Designing a minibinder against a Mycolicibacter beta-sandwich protein

The target was the LtfC/p132/Gp6 beta-sandwich domain-containing protein from Mycolicibacter, possibly a single domain of it.

Target sequence: MAIIYIVPRPAGARDDEDDKTRYVVSLTRNADCMFTIRAIDPDTSQPADWNCDVWVYVGLPGGKEQKVVATVTGSDAVVRIESEVGNQVKEGAAWQAVRSLPGSPLSLETPLMVGSFERADGGVPRV

Starting binder sequence: SQVLPQRDDNTYVLIEGNLLVIADKEAQTLFVFDKKTGYQDTVKVKDLDSNIVEYKGKLFRLNN

Folding the sequences together gives this model.
Amino acid sequence: MAIIYIVPRPAGARDDEDDKTRYVVSLTRNADCMFTIRAIDPDTSQPADWNCDVWVYVGLPGGKEQKVVATVTGSDAVVRIESEVGNQVKEGAAWQAVRSLPGSPLSLETPLMVGSFERADGGVPRV
Amino acid sequence: SQVLPQRDDNTYVLIEGNLLVIADKEAQTLFVFDKKTGYQDTVKVKDLDSNIVEYKGKLFRLNN
């Protein structure tokens, strides 16, 4: 399972220059795709608890997207993209990770990273 | 440069100046974070089983 490390930025701080070639996830036809986003505390150099919700928007053809909510356990946000969704994803399609910081009256959603998908299977059915 | 205790046999963590480097042998990736600027990067690498890795022309010795 692929592990993508990140130092989450403070609320309101953002790197608008993120490069999709940096965070590439491989997809295989008719298989579920799983990857983990692991938070790192830059002060201790150790994994740090998320303490928030994390999800990914998966880019689909026709300008559509699919929200995939990660399973958060401590420092690990495990993203599972079911094969039914993953089969629709084209080579080079984007994904965006977001965290939802609790707040009142509304939570604060902040971007974590932007990545892309690659097709390890060429995107065609195998015989 | 400073090498911190490994998280496990597949993961190496080191600090060199302002850089935090995590080499993950299972994922075959190198995570780099610059504490001074906040820059971070993740790079797919080959041959992460060696004791030396290269990132943007700079060599890092993994723990051992």
């Amino acid at each position: 399972m692929a592990i993508i490390y990140i130092v989450p930025r403070p609320a309101g701080a953002r790197d608008d220059e993120d490069d999709k070639t940096r965070y590439v996830v491989s997809l295989t036809r008719n298989a579920d795709c799983m990857f983990t986003i692991r938070a790192i505390d830059p002060d201790t150099s150790q994994p740090a608890d998320w303490n928030c919700d994390v999800w990914v928007y998966v880019g689909l053809p026709g300008g559509k997207e699919q929200k995939v909510v990660a399973t958060v356990t401590g420092s690990d946000a495990v993203v599972r993209i079911e094969s039914e969704v993953g089969n629709q994803v084209k080579e080079g399609a984007a994904w965006q990770a977001v965290r939802s910081l609790p707040g009142s009256p509304l939570s604060l959603e902040t971007p974590l990273m932007v990545g892309s998908f690659e097709r390890a299977d060429g995107g065609v059915p195998r015989v | 440069s400073q090498v911190l205790p490994q998280r496990d046999d597949n993961t190496y963590v080191l600090i060199e100046g302002n850089l935090l480097v995590i080499a993950d042998k299972e994922a075959q990736t190198l995570f780099v974070f610059d504490k001074k600027t906040g820059y971070q990067d993740t790079v797919k690498v080959k041959d992460l089983d060696s004791n030396i890795v290269e990132y943007k022309g700079k060599l890092f010795r993994l723990n051992n």

All structures and binding effects described here were predicted by computer, and none was measured.

1. The binder mutations V13A and I22L produced no appreciable predicted change, so the starting design remained the reference, the best design so far. Position 13 only grazed target Ser45 with either side chain. Leu22 kept isoleucine's packing against target Tyr5 but lost Ile40, which binder Phe31 picked up, perhaps in compensation.

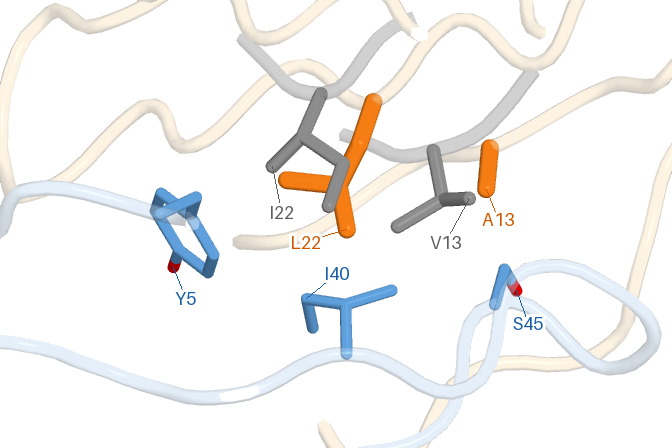
V13A and I22L with target Tyr5, Ile40 and Ser45; old side chains are gray, new ones orange and target residues blue. In every panel, a dashed line is a polar contact in that particular model; the text goes by what most predictions agree on, which may be fewer bonds.

2. F31M with T42D gave a large predicted loss and was discarded. In the reference, binder Phe31 lay across target Tyr5, Ile6 and Val7, and binder Thr42 rested on target Tyr23. The variant could not be placed reliably. Giving up a broad aromatic ring or introducing a charge could each have been responsible.

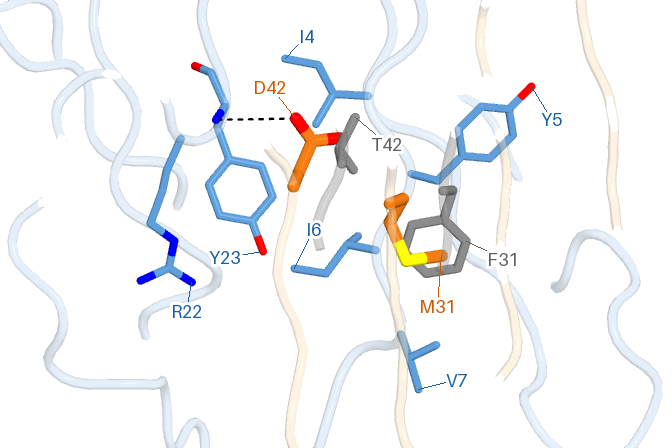
F31M and T42D with target Ile4 to Val7, Arg22 and Tyr23.

3. With L20Y and I22Y, the modelled interface deteriorated sharply, and the pair was dropped. Binder Leu20 had packed against target Ser45, and binder Ile22 against target Tyr5 and Ile40. No trustworthy binding arrangement emerged, possibly because the bulkier tyrosines crowded this part of the interface.

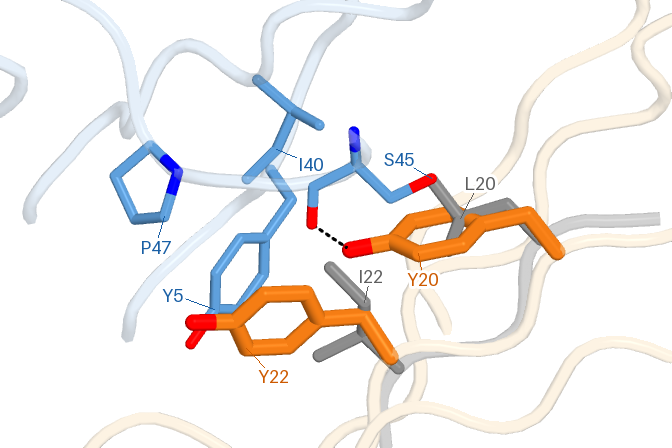
L20Y and I22Y with target Tyr5, Ile40, Ser45 and Pro47.

4. F33W plus K35R made a poorer predicted binder, leaving the reference in place. Trp33 covered target Val7 and Pro42 as phenylalanine had. Arg35, however, only brushed Pro42 and Ser45, whereas lysine had hydrogen-bonded to the Pro42 backbone. Keeping the positive charge did not preserve that bond, although the larger ring may also have contributed to the loss.

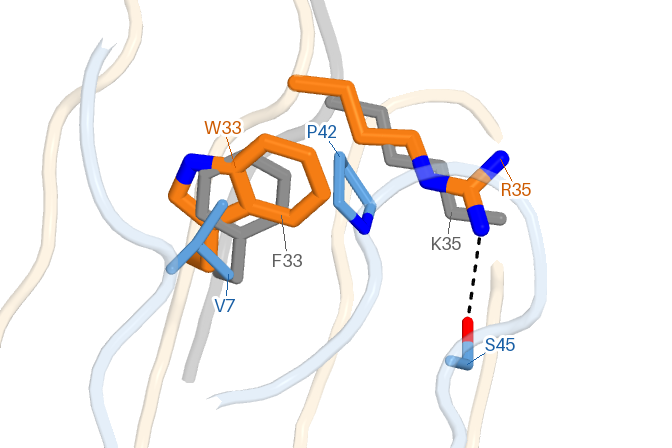
F33W and K35R with target Val7, Pro42 and Ser45.

5. The combination of L20Y and Q40F underperformed badly in silico and was set aside. Its position on the target was uncertain. Binder Gln40 had hydrogen-bonded to the backbone of target Val7, which a phenylalanine side chain cannot do. Yet Tyr20 had also appeared in round 3, so either mutation was suspect.

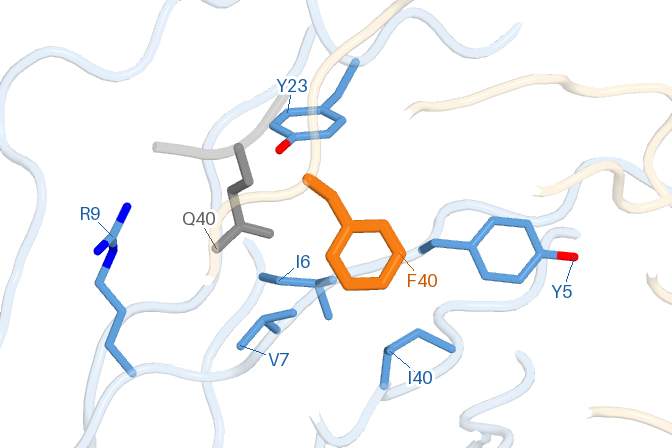
Q40F laid onto the earlier design's pose, with target Tyr5 to Val7, Arg9 and Tyr23.

6. F31S and K35M together brought a steep predicted loss and were not kept. The model found no convincing complex. Serine removed the ring that had covered target Tyr5 to Val7, while methionine removed the amino group that had bonded to target Pro42. Their separate costs could not be read from this pair.

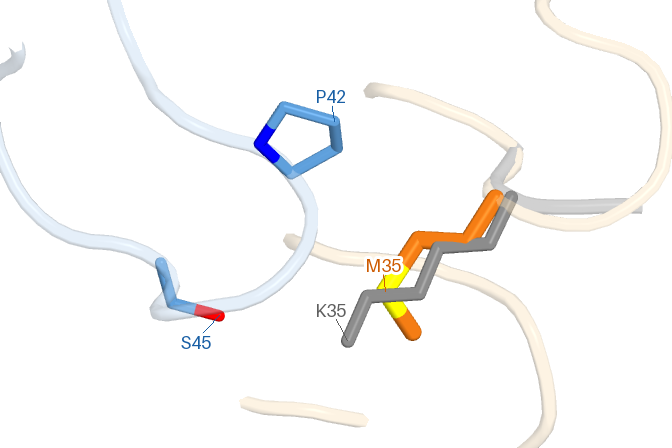
K35M laid onto the earlier design's pose, with target Pro42 and Ser45.

7. I15M with L20R performed about as well as the reference in silico and was not adopted. Met15 lost isoleucine's faint contact with target Ser45, and Arg20 only skimmed that serine where leucine had packed against it. The binder shifted, bringing its Phe31 and Phe33 onto target Ile40, which may have offset the looser fit.

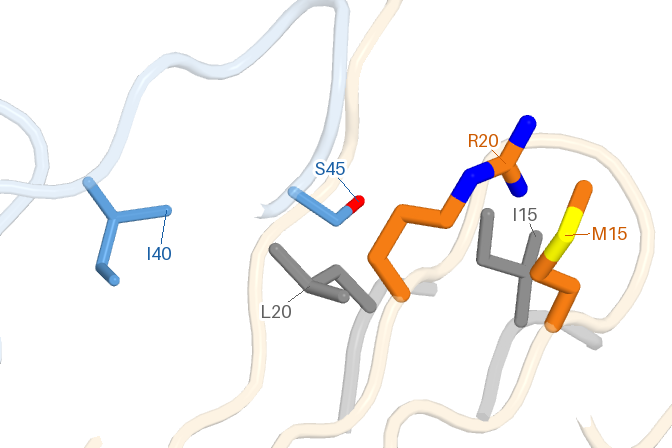
I15M and L20R with target Ile40 and Ser45.

8. K35I alone made a far poorer predicted binder, so lysine stayed. No dependable binding mode was found. The long, amine-tipped lysine had reached from a binder loop to the backbone of target Pro42, and the short, branched isoleucine offered neither a hydrogen bond donor nor a charge. Reach and polarity therefore seemed important here.

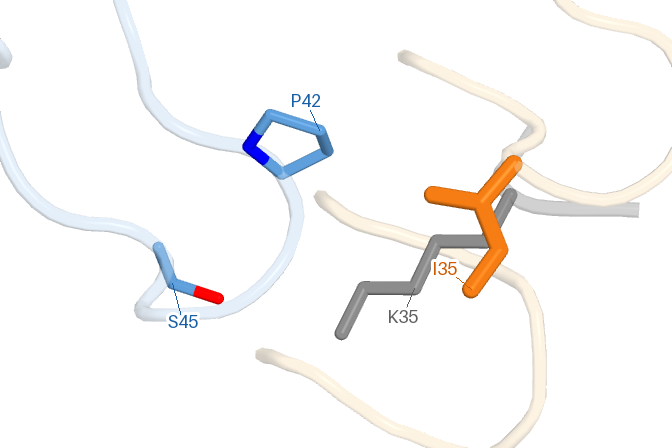
K35I laid onto the earlier design's pose, with target Pro42 and Ser45.

9. Under A27S and F33H, the modelled interface deteriorated, and both were discarded. Ser27 remained at the fringe of target Ile3, and His33 still met target Val7 and Pro42. Nearby, binder Phe31 lost its packing on Val7, and binder Asp24 its packing on target Tyr5. The smaller, more polar histidine may have suited this hydrophobic patch less well, though it was not tested alone.

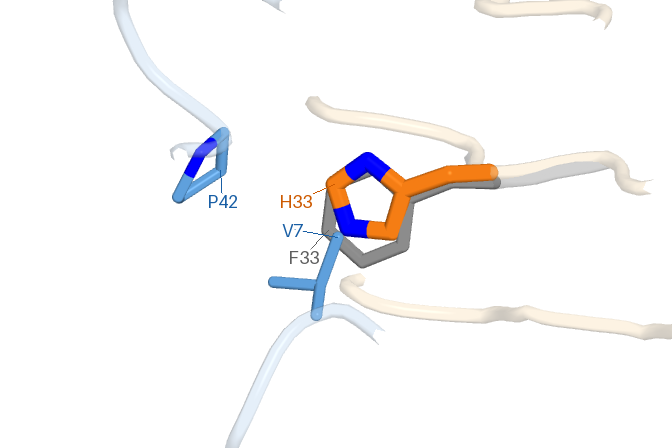
F33H with target Val7 and Pro42.

10. T29V gave a predicted gain and became the new reference. Threonine had merely grazed target Ile3, whereas valine packed against target Tyr5. Exchanging a hydroxyl for a methyl keeps the shape while adding nonpolar surface, which plausibly suited the tyrosine ring. Around it, binder Asp24 formed a salt bridge with target Arg38, binder Phe31 reached target Ile40, and binder Gln40 packed on target Ile6.

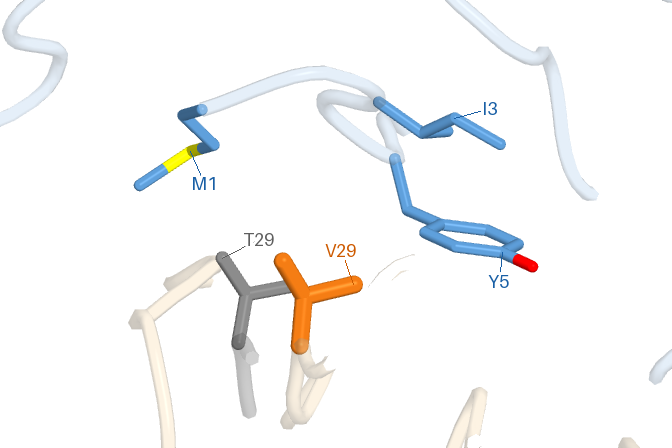
T29V with target Met1, Ile3 and Tyr5.

11. F33L with T42K fell far below the reference in silico and was dropped. In that reference, binder Thr42 now nestled against target Met1 and Ile4 and hydrogen-bonded to the Tyr5 backbone, while binder Phe33 still covered target Val7 and Pro42. The variant had no well-defined placement. A long, charged lysine among hydrophobic residues and the missing aromatic ring were both plausible causes.

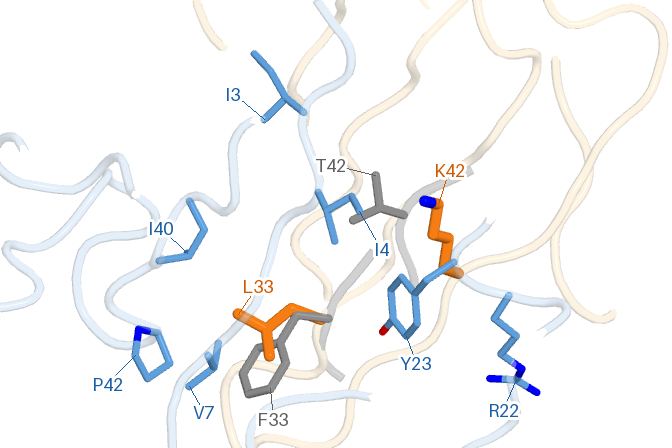
F33L and T42K with target Ile3, Ile4, Val7, Tyr23 and Pro42.

12. F33Y and N63K yielded neither a clear predicted gain nor a loss, and the reference stood. Tyr33 packed against target Val7 and Pro42 just as phenylalanine had, and position 63 made no lasting contact either way. The site seemed to tolerate an added hydroxyl when the six-membered ring was preserved.

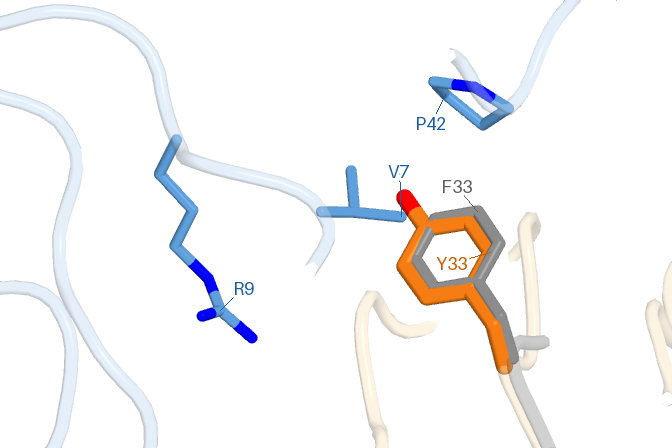
F33Y with target Val7, Arg9 and Pro42.

13. The variant carrying Q6R and I15R outperformed the reference in silico and replaced it. Position 6 stayed out of steady contact. Where isoleucine had only brushed target Ser45, Arg15 packed against it and hydrogen-bonded to the backbone of target Asp43. Binder Arg7 gained a bond to the Ser45 backbone, and binder Lys35 traded its bond to target Pro42 for a salt bridge with Asp43. Arginine's long reach into this polar loop was the likelier explanation, but the mutations were not separated.

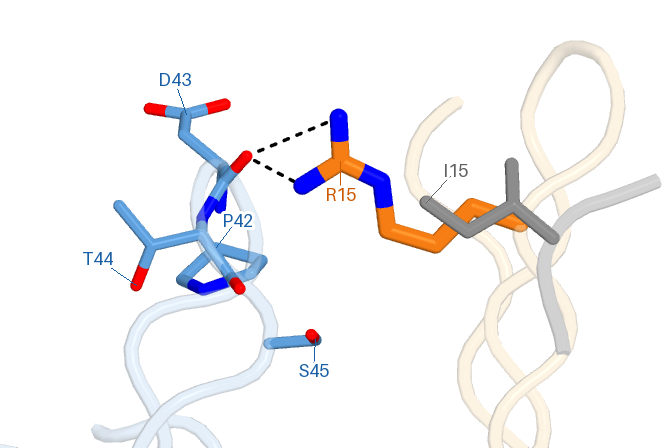
I15R with target Pro42, Asp43, Thr44 and Ser45.

14. P5E with K46S made a better predicted binder, and both were carried forward. Neither position held a steady target contact before or after. Elsewhere, binder Arg7 gained packing on target Gln46, and binder Gln40 gained a backbone hydrogen bond to target Tyr23. An indirect effect through the binder's shape or charge was possible, but the contacts did not reveal how it arose.

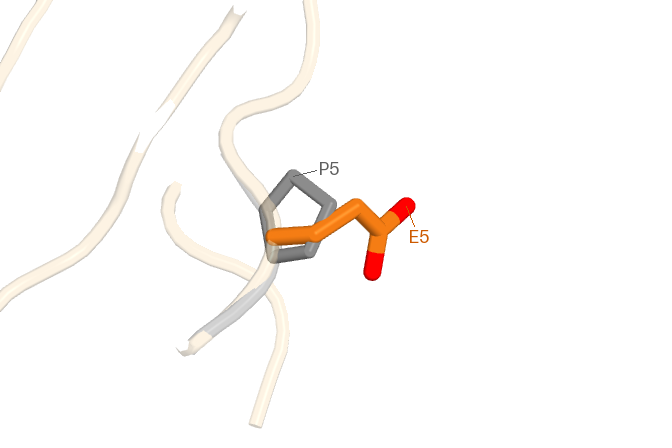
P5E, with no target residue near enough to be drawn.

15. T42V resulted in a predicted loss, so threonine was retained. Valine still packed on target Met1 and Ile4 and added Tyr23, but the hydrogen bond to the target's Tyr5 backbone disappeared, as did the one between binder Gln40 and Tyr23. The same swap had helped at position 29; here the hydroxyl apparently mattered more than extra nonpolar surface.

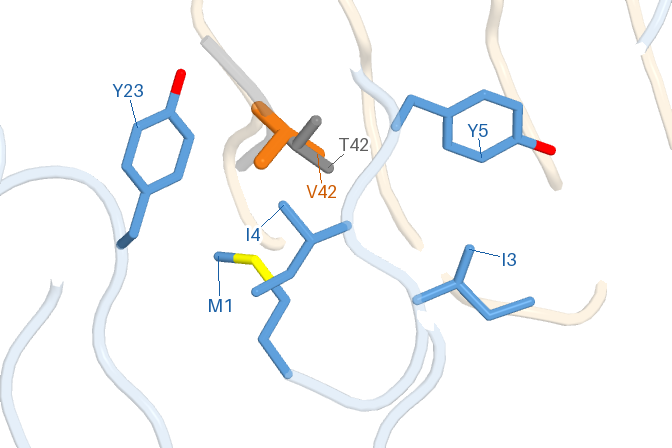
T42V with target Met1, Ile3, Ile4, Tyr5 and Tyr23.

16. V13R paired with D24N underperformed in silico and was not kept. Arg13 did more than valine had, packing on target Ser45 and bonding to the Thr44 backbone, but binder Arg7 lost its hold on target Ser45 and Gln46. Neutral Asn24 kept aspartate's hydrogen bond to target Tyr5 while losing the packing there and the salt bridge to target Arg38. Either the missing charge or competition between the binder's arginines could have outweighed the new contacts.

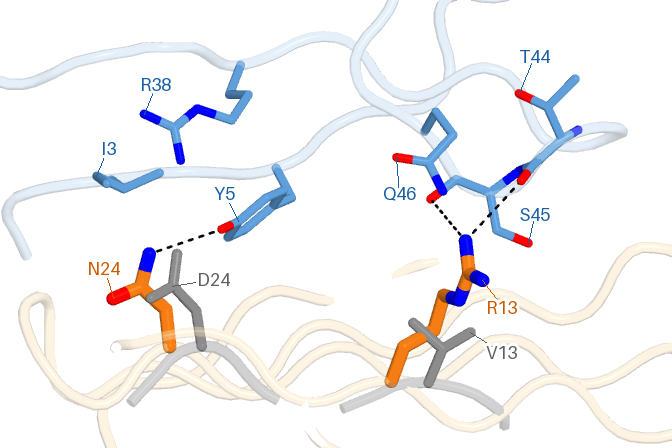
V13R and D24N with target Tyr5, Arg38 and Thr44 to Gln46.

17. With T42D on its own, the modelled interface deteriorated, and the reference was unchanged. Aspartate kept the hydrogen bond to the target's Tyr5 backbone and the packing on Ile4, but exchanged Met1 for Tyr23. Binder Gln40 again lost its bond to Tyr23, and binder Phe31 lost target Ile40. Read alongside round 15, this suggested that neither hydrogen bonding nor shape sufficed alone, and that threonine supplied both.

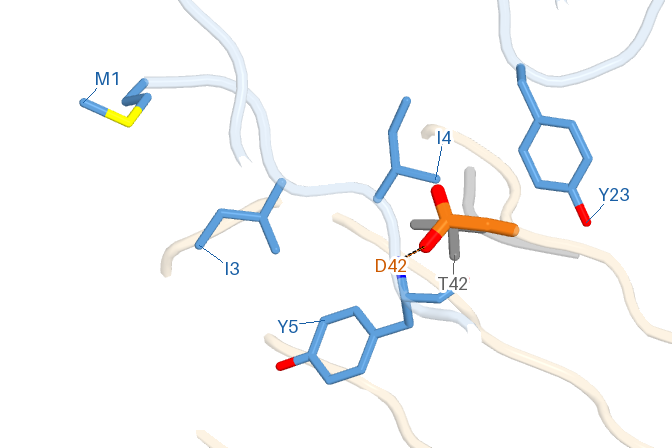
T42D with target Met1, Ile3, Ile4, Tyr5 and Tyr23.

18. D24E and F31L led to a large predicted loss and were discarded. The variant could not be docked with any certainty. Binder Asp24 had engaged target Tyr5 and Arg38, and binder Phe31 had spanned target Tyr5, Ile6, Val7 and Ile40. Both mutations were conservative, but a longer acid might misplace its charge, and leucine offers less flat surface than phenylalanine.

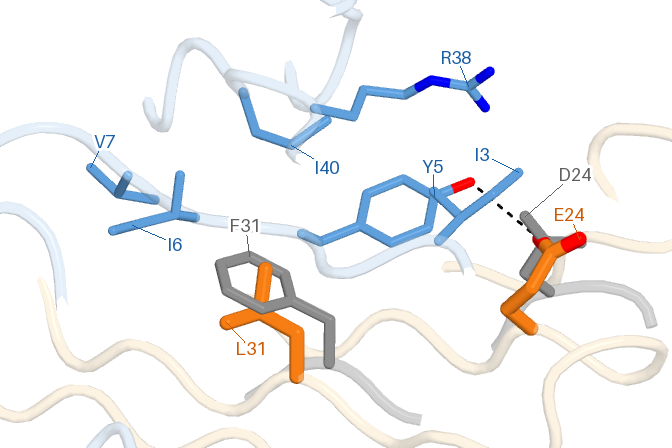
D24E and F31L with target Tyr5 to Val7, Arg38 and Ile40.

19. Q40V made a much poorer predicted binder, so glutamine stayed. Binder Gln40 had packed on target Ile6, hydrogen-bonded to the Val7 backbone and made backbone hydrogen bonds with Arg22 and Tyr23. Valine kept no steady contact, and new contacts from binder Thr42 and Lys44 did not compensate. Together with Q40F in round 5, this pointed to a need for a long, polar side chain.

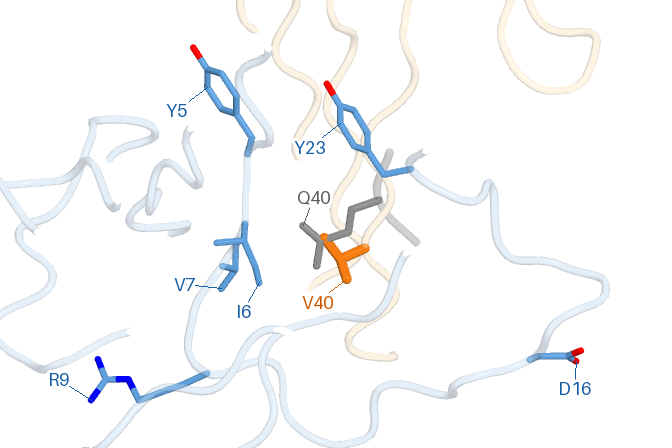
Q40V with target Tyr5 to Val7, Arg9, Asp16 and Tyr23.

The best design overall came from round 14 and carried P5E, Q6R, I15R, T29V and K46S. It far outperformed the starting design in silico, and its interface was predicted with confidence.

Final binder sequence: SQVLERRDDNTYVLREGNLLVIADKEAQVLFVFDKKTGYQDTVKVSDLDSNIVEYKGKLFRLNN

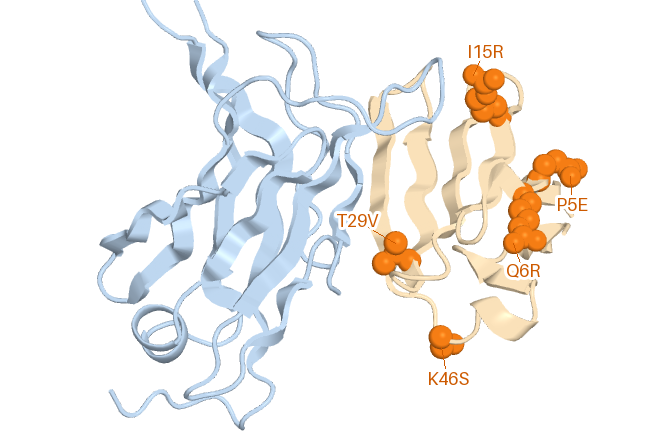
The whole final complex, with the target pale blue, the binder pale orange and side chains that differ from the start as orange spheres.

On this target, the predictions favored hydrophobic cover for Tyr5, Ile6, Val7, Ile40 and Pro42. The binder supplied it with Ile22, Val29, Phe31 and Phe33. Leucine appeared acceptable at position 22 and tyrosine at 33. Every variant lacking Phe31 was a much poorer predicted binder, although each carried a second mutation.

Around that patch, the predictions favored well-placed polar groups. Binder Gln40 and Thr42 bonded to the target backbone at Val7 and Tyr5, and binder Asp24 joined target Tyr5 and Arg38. The target's loop from Asp43 to Gln46 was best matched by long, positively charged side chains at binder positions 7, 15 and 35.

The clearest changes to avoid, each a predicted loss on its own, were branched hydrophobic residues in place of binder Lys35, Gln40 or Thr42, and aspartate at position 42. Evidence from paired mutations also argued, less firmly, against tyrosine at binder position 20, altering Asp24, and leucine, histidine or tryptophan at position 33.